Designing a minibinder against a Bacillus UPF0302 domain-containing protein

Target, the UPF0302 domain-containing protein: MKHVPIDKKQVFMDFLLRNVLSRDDEGYRLLYTFNKYEKFAARMHFVENAQEFPYGIKISEVSSGDSEFIFHKHGEIVTESFSAFDHFNENTEEPIYIQINFTGKYSNELYREVVEDDDCTLTPYLNEEDRAEIDRFIKYQLIDYALDTKNEEMFRELISN

Starting binder: MVEELKKNIDKLKKNKDMSKETYVIQANFLLNFIELESDYFEDEEAEEFKKTLIDLKEKKLKQ

A model of the two together, with the target as the first chain:
């Protein structure tokens, strides 16, 4: 895990609160408080897969201003921010692993500065061929998403490029 | 929404093992919830919950 300054994590959380999440979201309530206190921000690790950790939070944008919230705890799935906050407020030394999924995530410079995934930190070693393979992989994932959601406009746009 | 808040306030009232700092942060999380979800509360109801939480913080700090 790379060292990420607290202020960069707080800047990214502020971006999420202002641009990605709405106040009606479970994830908004949680991040609003985590961002308010440096003791939480210091413990936060933005990761690509929260399920790889014993306690993890996944916040996923579903549509503009709407998101899903999942807190997993020793194999249990919890969808309430109150329970997640209780856990991390009572266990003050425990790292807080957060996976955040939102439109434009991988092109977002604020995310790139905070994410603690070794694959993302290996970007300087990627040549143009490796970069192109990653871009094609992402494109195929978007095509699969368009087919699953029956979004003909998105599908046609993706295959014409 | 209101019932979940009541449940968490009651849980906080009964917690005797929590440190002062942790207790205040927990109460502040609940206060922030009321502010963020103000559209779902009557003004009088929201003010009653806020006063309860503020009194709980003050009581804990005096221990």
């Amino acid at each position: 895990m790379k060292h990420v300054p607290i202020d960069k994590k707080q800047v990214f959380m502020d971006f999420l609160l202002r641009n990605v999440l709405s106040r009606d979201d479970e994830g908004y309530r949680l991040l609003y408080t985590f961002n308010k206190y440096e003791k939480f921000a210091a413990r936060m690790h933005f990761v690509e897969n929260a399920q790889e950790f014993p306690y993890g939070i996944k916040i996923s944008e579903v549509s503009s201003g709407d998101s899903e919230f999942i807190f997993h705890k020793h194999g249990e799935i919890v969808t309430e921010s109150f329970s997640a906050f209780d856990h991390f407020n009572e266990n003050t030394e425990e790292p807080i692993y957060i996976q955040i999924n939102f439109t434009g995530k991988y092109s977002n410079e604020l995310y790139r500065e905070v994410v603690e995934d070794d694959d993302c930190t290996l970007t300087p070693y990627l040549n143009e061929e490796d970069r192109a393979e990653i871009d094609r992989f992402i494109k195929y994932q978007l095509i699969d998403y368009a087919l699953d959601t029956k979004n003909e406009e998105m599908f046609r746009e993706l295959i014409s490029n | 929404m209101v019932e979940e808040l009541k449940k968490n306030i009651d849980k906080l009232k009964k917690n005797k093992d929590m440190s002062k700092e942790t207790y205040v942060i927990q109460a502040n999380f609940l206060l922030n919830f009321i502010e963020l979800e103000s559209d779902y509360f009557e003004d009088e109801e929201a003010e009653e919950f806020k006063k309860t939480l503020i009194d709980l913080k003050e009581k804990k700090l005096k221990q």

All structures and binding effects here are computed rather than measured, and they may be mistaken.

1. What does Ile25Phe, in the binder's second helix, do to the starting design? The modelled interface deteriorates sharply, and no reliable pose emerges. Ile25 rests against the target's Tyr37, Lys39 and Phe40, where a rigid aromatic ring may be too bulky. The starting design remains the incumbent, the best so far and the base for the next variant.

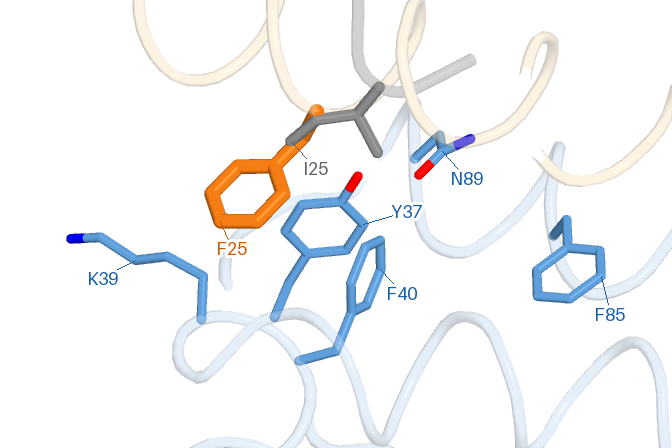
Binder change Ile25Phe beside target Tyr37, Lys39 and Phe40, with the old side chain gray, the new one orange and target residues blue. The close-ups each come from a single predicted structure, whose polar contacts are dashed; a bond that most other predictions lack is treated as absent in the text.

2. How does Phe33Asp, further along that helix, fare? It comes out far behind in the prediction, with no dependable placement, and is dropped. Phe33 lies against the target's Arg29 and Phe82. Aspartate might seem a partner for the arginine, but a charge beside the phenylalanine ring is probably costly.

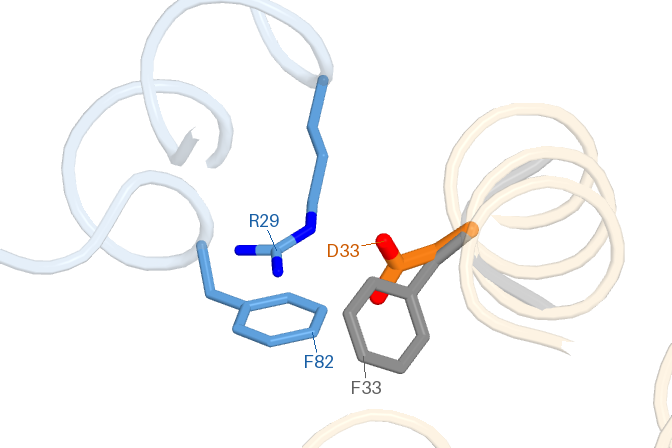
Phe33Asp overlaid on the incumbent's pose, with target Arg29 and Phe82.

3. What follows from Leu36Phe in the second helix? The modelled interface improves, making this variant the incumbent. Leucine touches the target's Tyr28, Arg29 and Tyr32; phenylalanine keeps these and reaches Arg23, while binder Phe29 also meets target Arg29. The broader ring plausibly covers this patch better, although binder Asn32 loses its hydrogen bond to target Lys36 and binder Ile25 leaves target Lys39.

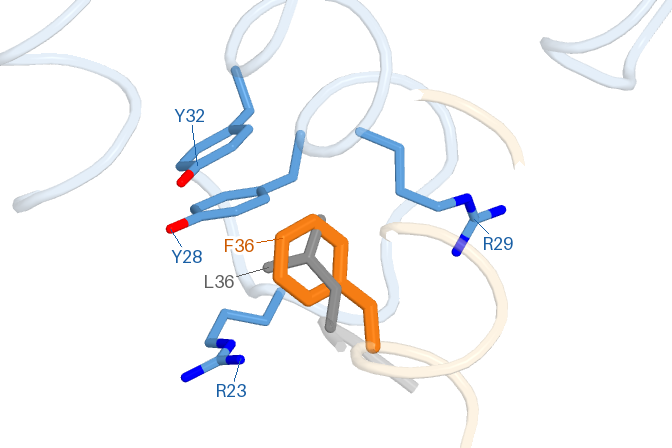
Leu36Phe with target Arg23, Tyr28, Arg29 and Tyr32.

4. Does Asn8Glu, in the first helix, help or hurt? It is expected to help, and is carried forward. Both side chains lie against the target's Phe82, but glutamate brings a negative charge near target Asp86. A similar pairing of binder Glu4 with target Glu80 disappears. With one repulsion traded for another, the contacts do not explain the gain.

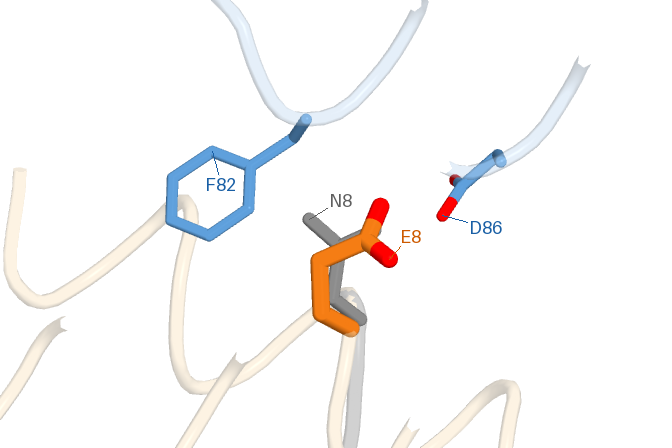
Asn8Glu with target Phe82 and Asp86.

5. Where does Thr22Gln, early in the second helix, leave the design? It comes out ahead in the prediction and takes over as incumbent. The binder's backbone still hydrogen-bonds to target Asn89, while the longer glutamine adds a bond to that residue's backbone and touches target Thr92. Binder Glu21 also settles against target Lys39. Extra reach toward this loop may account for the gain.

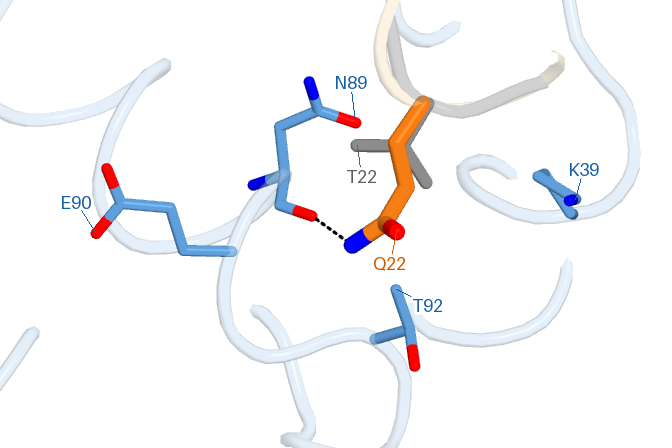
Thr22Gln with target Asn89, Glu90 and Thr92.

6. What comes of Leu30Ile, midway along the second helix? The prediction is essentially level, so leucine stays. Leucine sits against the target's Phe82, whereas isoleucine only grazes it, and binder Glu37 loses its packing against target Arg29. A snug fit at binder position 30 appears dispensable.

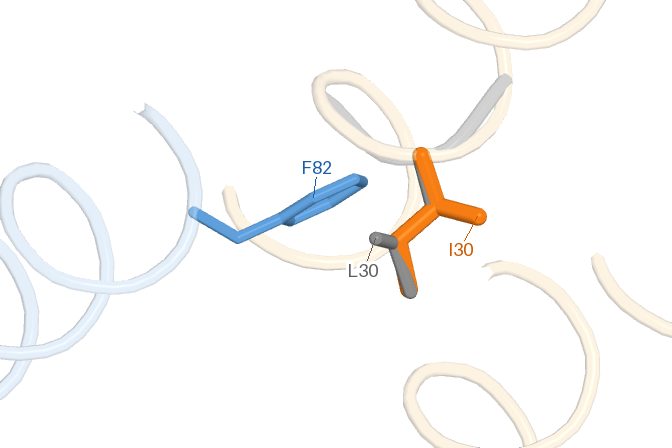
Leu30Ile with target Phe82.

7. What happens when Phe29Gln, Phe33Tyr and Phe36Ala are made together? The result is a large predicted loss with no trustworthy pose, and all are discarded. In the incumbent, Phe29 nestles among the target's Arg29, Leu30, Thr33, Ser81, Phe82 and Phe85, with the binder's other two rings covering neighbouring surface. Making this aromatic strip smaller and more polar probably undoes its packing, but no single change can be blamed.

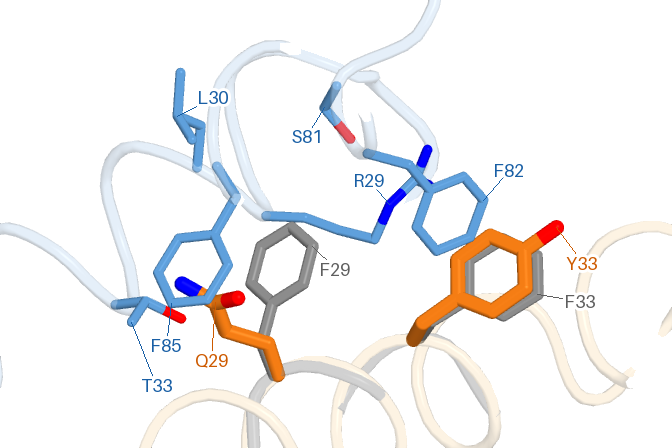
Phe29Gln and Phe33Tyr overlaid on the incumbent's pose, with target Arg29, Thr33, Phe82 and Phe85.

8. How do Lys7Arg, Gln26Lys and Asn32Asp perform as a set? The variant is superior by the score, and all three are kept. Binder Lys26 still leans on target Phe85 but replaces glutamine's hydrogen bonds to target Asp86 and Asn89 with a salt bridge to Asp86. Binder Asp32 stays against target Tyr32 and forms a salt bridge with target Lys36. Binder position 7 has no lasting contact either way. Matching charges are a likely cause, though the credit cannot be divided.

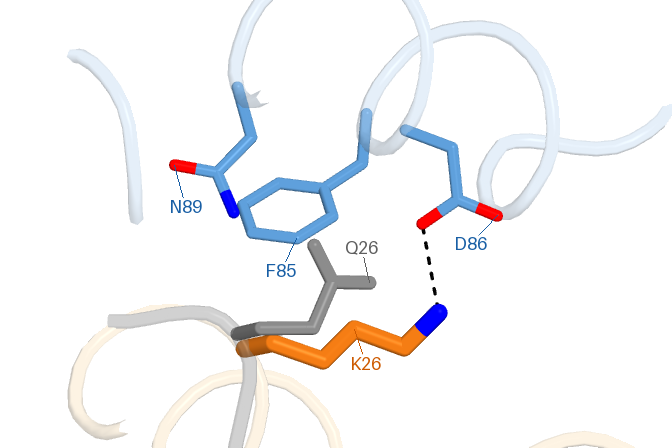
Gln26Lys with target Phe85, Asp86 and Asn89.

9. What is the effect of Phe33Ser? The score hardly moves, and the incumbent stands. Serine only brushes the target's Arg29 and Phe82, so the ring is not essential in this design. The earlier aspartate may have suffered from its charge more than its size, although it was tried before the intervening gains.

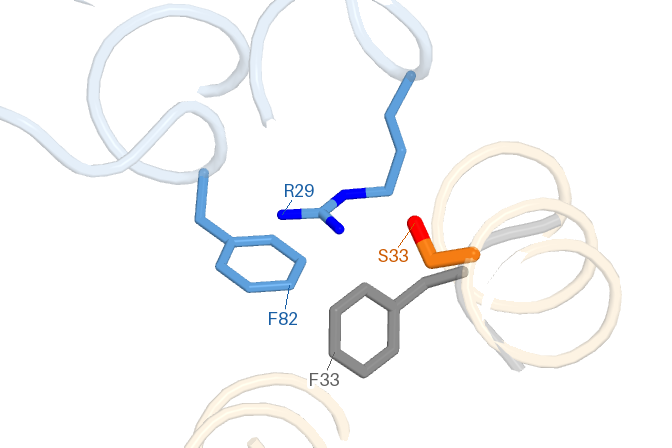
Phe33Ser with target Arg29 and Phe82.

10. What if Phe33Ser is combined with Leu5Met and Phe36Leu? The prediction is again about even, and none is adopted. Binder position 5 stays clear of the target, Ser33 remains marginal, and Leu36 reaches the same target residues as phenylalanine, including Arg23. Binder Met1 and Glu4 now touch target Phe82. They may compensate, or the ring at binder position 36 may matter less than it first did.

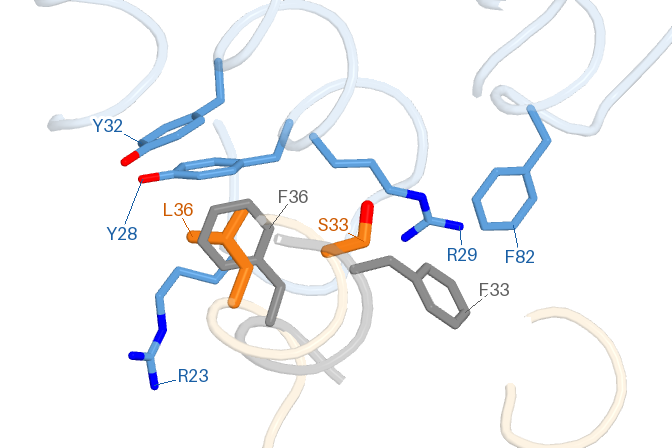
Phe36Leu and Phe33Ser with target Arg23, Tyr28, Arg29, Tyr32 and Phe82.

11. How does Tyr40Lys, later in the second helix, compare? It ties with the incumbent in the prediction and is set aside. Neither residue holds a stable contact with the target, so the added charge presumably has nothing to act on.

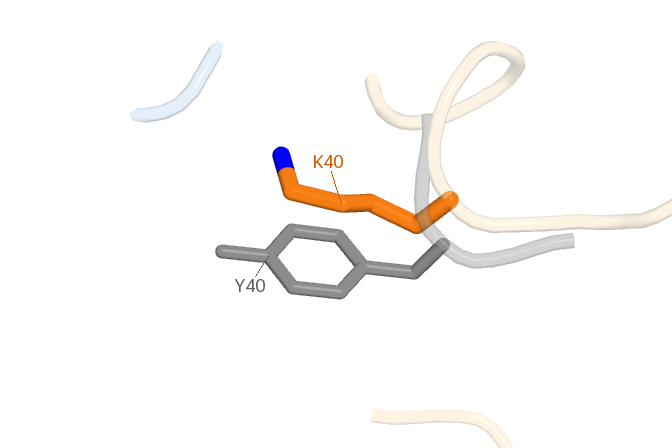
Tyr40Lys, with no target residue near enough to draw.

12. What does Phe29Asp do? It is far inferior by the score, yields no credible pose and is rejected. Binder Phe29 sits among the target's Arg29, Thr33, Phe82 and Phe85. Aspartate would both remove the ring and push a charge into largely nonpolar surroundings. As with the earlier variant containing glutamine here, the result suggests that this ring anchors the interface.

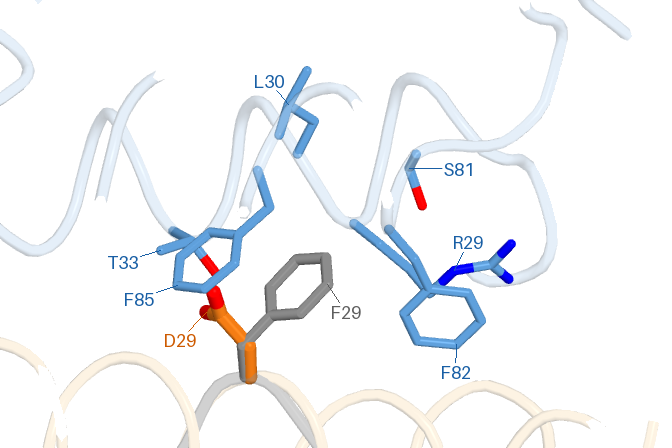
Phe29Asp overlaid on the incumbent's pose, with target Arg29, Thr33, Phe82 and Phe85.

13. What results from Gln22Pro? There is no clear predicted gain or loss, so glutamine remains. Proline gives up the side-chain contacts with target Asn89 but preserves the bond from the binder's backbone, and binder Met18 now touches target Glu90. Proline is often tolerated near a helix's start, and the new contact may offset those lost.

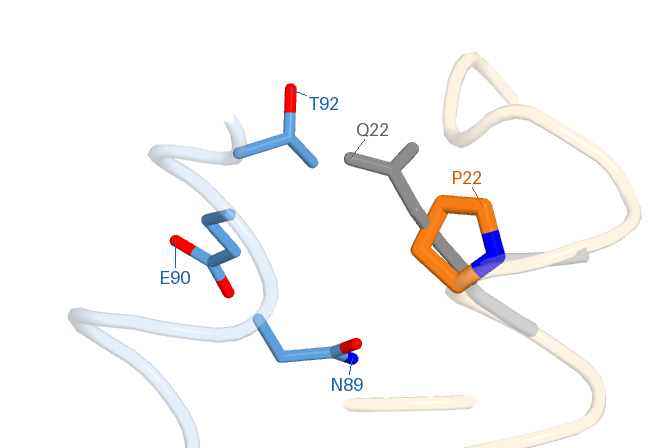
Gln22Pro with target Asn89, Glu90 and Thr92.

14. And how does Lys26Glu turn out? It is expected to hurt badly, and lysine is retained. Glutamate still lies on target Phe85 and gains a hydrogen bond to target Asn89, but the salt bridge with target Asp86 becomes a meeting of like charges. That repulsion, near an aspartate already close to binder Glu8, probably outweighs even a new salt bridge between binder Arg7 and target Glu80.

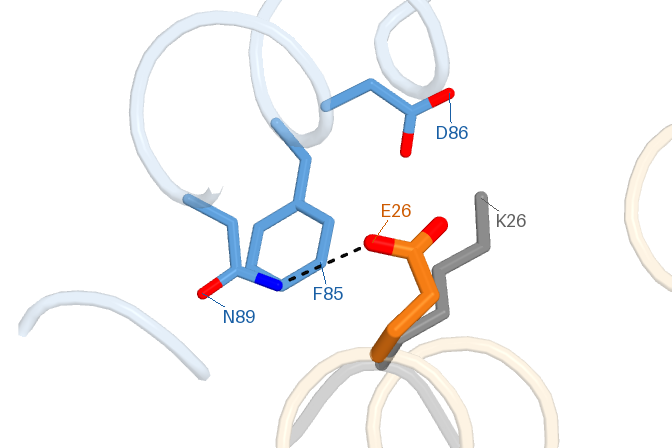
Lys26Glu with target Phe85, Asp86 and Asn89.

15. What does Glu37Leu, in the second helix, bring? It brings a predicted gain and becomes the incumbent. Glutamate forms a salt bridge with target Arg29 but also presses against the acidic target Asp24. Leucine keeps only the Asp24 contact. Removing a negative charge there may be worth more than the bridge, and leucine also suits a helix well.

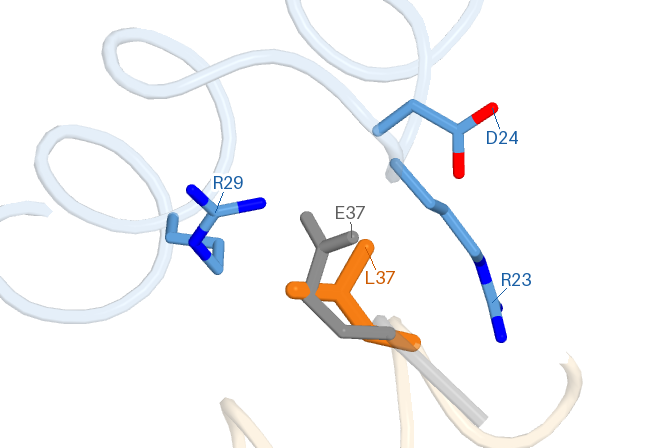
Glu37Leu with target Arg23, Asp24 and Arg29.

16. Does Tyr40Phe make a difference? The modelled interface is much the same, and tyrosine stays. Binder Tyr40 now just skims target Asp24, while phenylalanine makes no persistent contact. Like the lysine result, this suggests that the position contributes little.

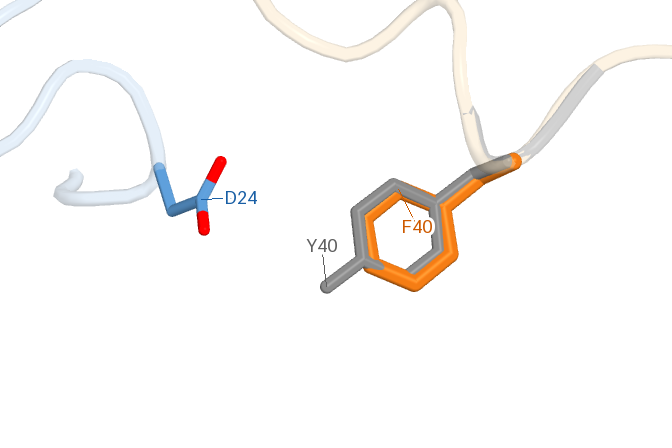
Tyr40Phe with target Asp24.

17. How does Ile25Leu measure up? It draws level in the prediction without displacing the incumbent. Leucine keeps isoleucine's contacts with the target's Tyr37 and Phe40 but misses Phe85. Given the phenylalanine result, the site seems to accept medium aliphatic side chains more readily than a large ring.

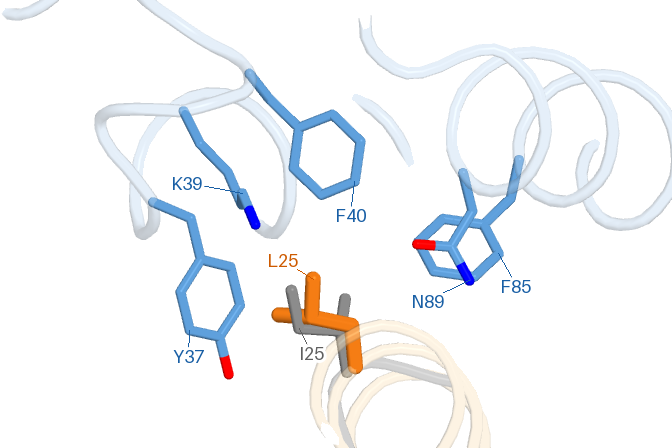
Ile25Leu with target Tyr37, Phe40 and Phe85.

18. What does Leu30Ile do in the current incumbent? The score is about unchanged, and the change is not kept. This time isoleucine sits against target Phe82 as leucine does. Binder Glu4 and Lys26 also touch that ring, while Glu4 nears the like-charged target Glu26. Either aliphatic residue seems adequate.

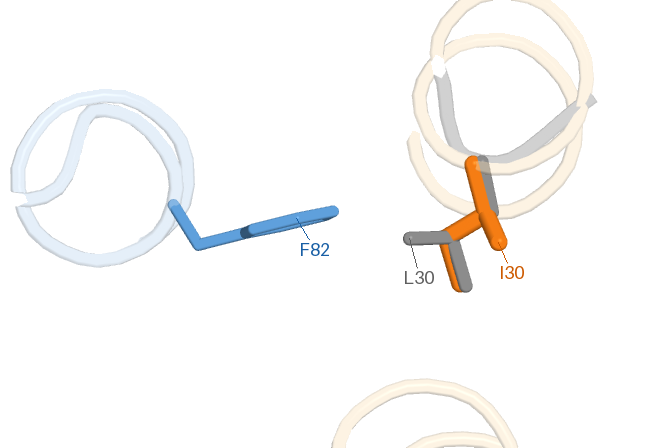
Leu30Ile with target Phe82.

The best design overall is the variant from trial 15, carrying Lys7Arg, Asn8Glu, Thr22Gln, Gln26Lys, Asn32Asp, Leu36Phe and Glu37Leu. It comes out far ahead of the start in the prediction, with a confidently modelled interface.

Final binder: MVEELKREIDKLKKNKDMSKEQYVIKANFLLDFIEFLSDYFEDEEAEEFKKTLIDLKEKKLKQ

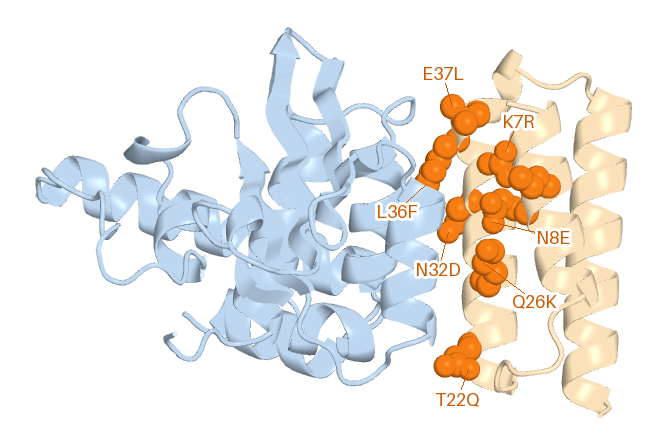
The final complex, with the target pale blue, the binder pale orange and side chains that differ from the start as orange spheres.

The predictions favor a binder whose second helix presents a nonpolar core: phenylalanine at position 29 against target Phe82 and Phe85, and isoleucine or leucine at 25 against target Tyr37 and Phe40. Binder position 36 does well with phenylalanine against target Tyr28, Arg29 and Tyr32, though leucine can serve. Around this core, they favor lysine at binder position 26 facing target Asp86, aspartate at 32 facing target Lys36 (never tested alone), glutamine or proline at 22 by target Asn89, and leucine at 37 beside target Asp24. Glutamate at binder position 8 is favored for unclear reasons, while 30 and 40 accept the alternatives tried and 33 tolerates serine. The predictions argue against an aromatic ring at binder position 25, loss of the ring at 29, and acidic side chains at 26, 29 or 33.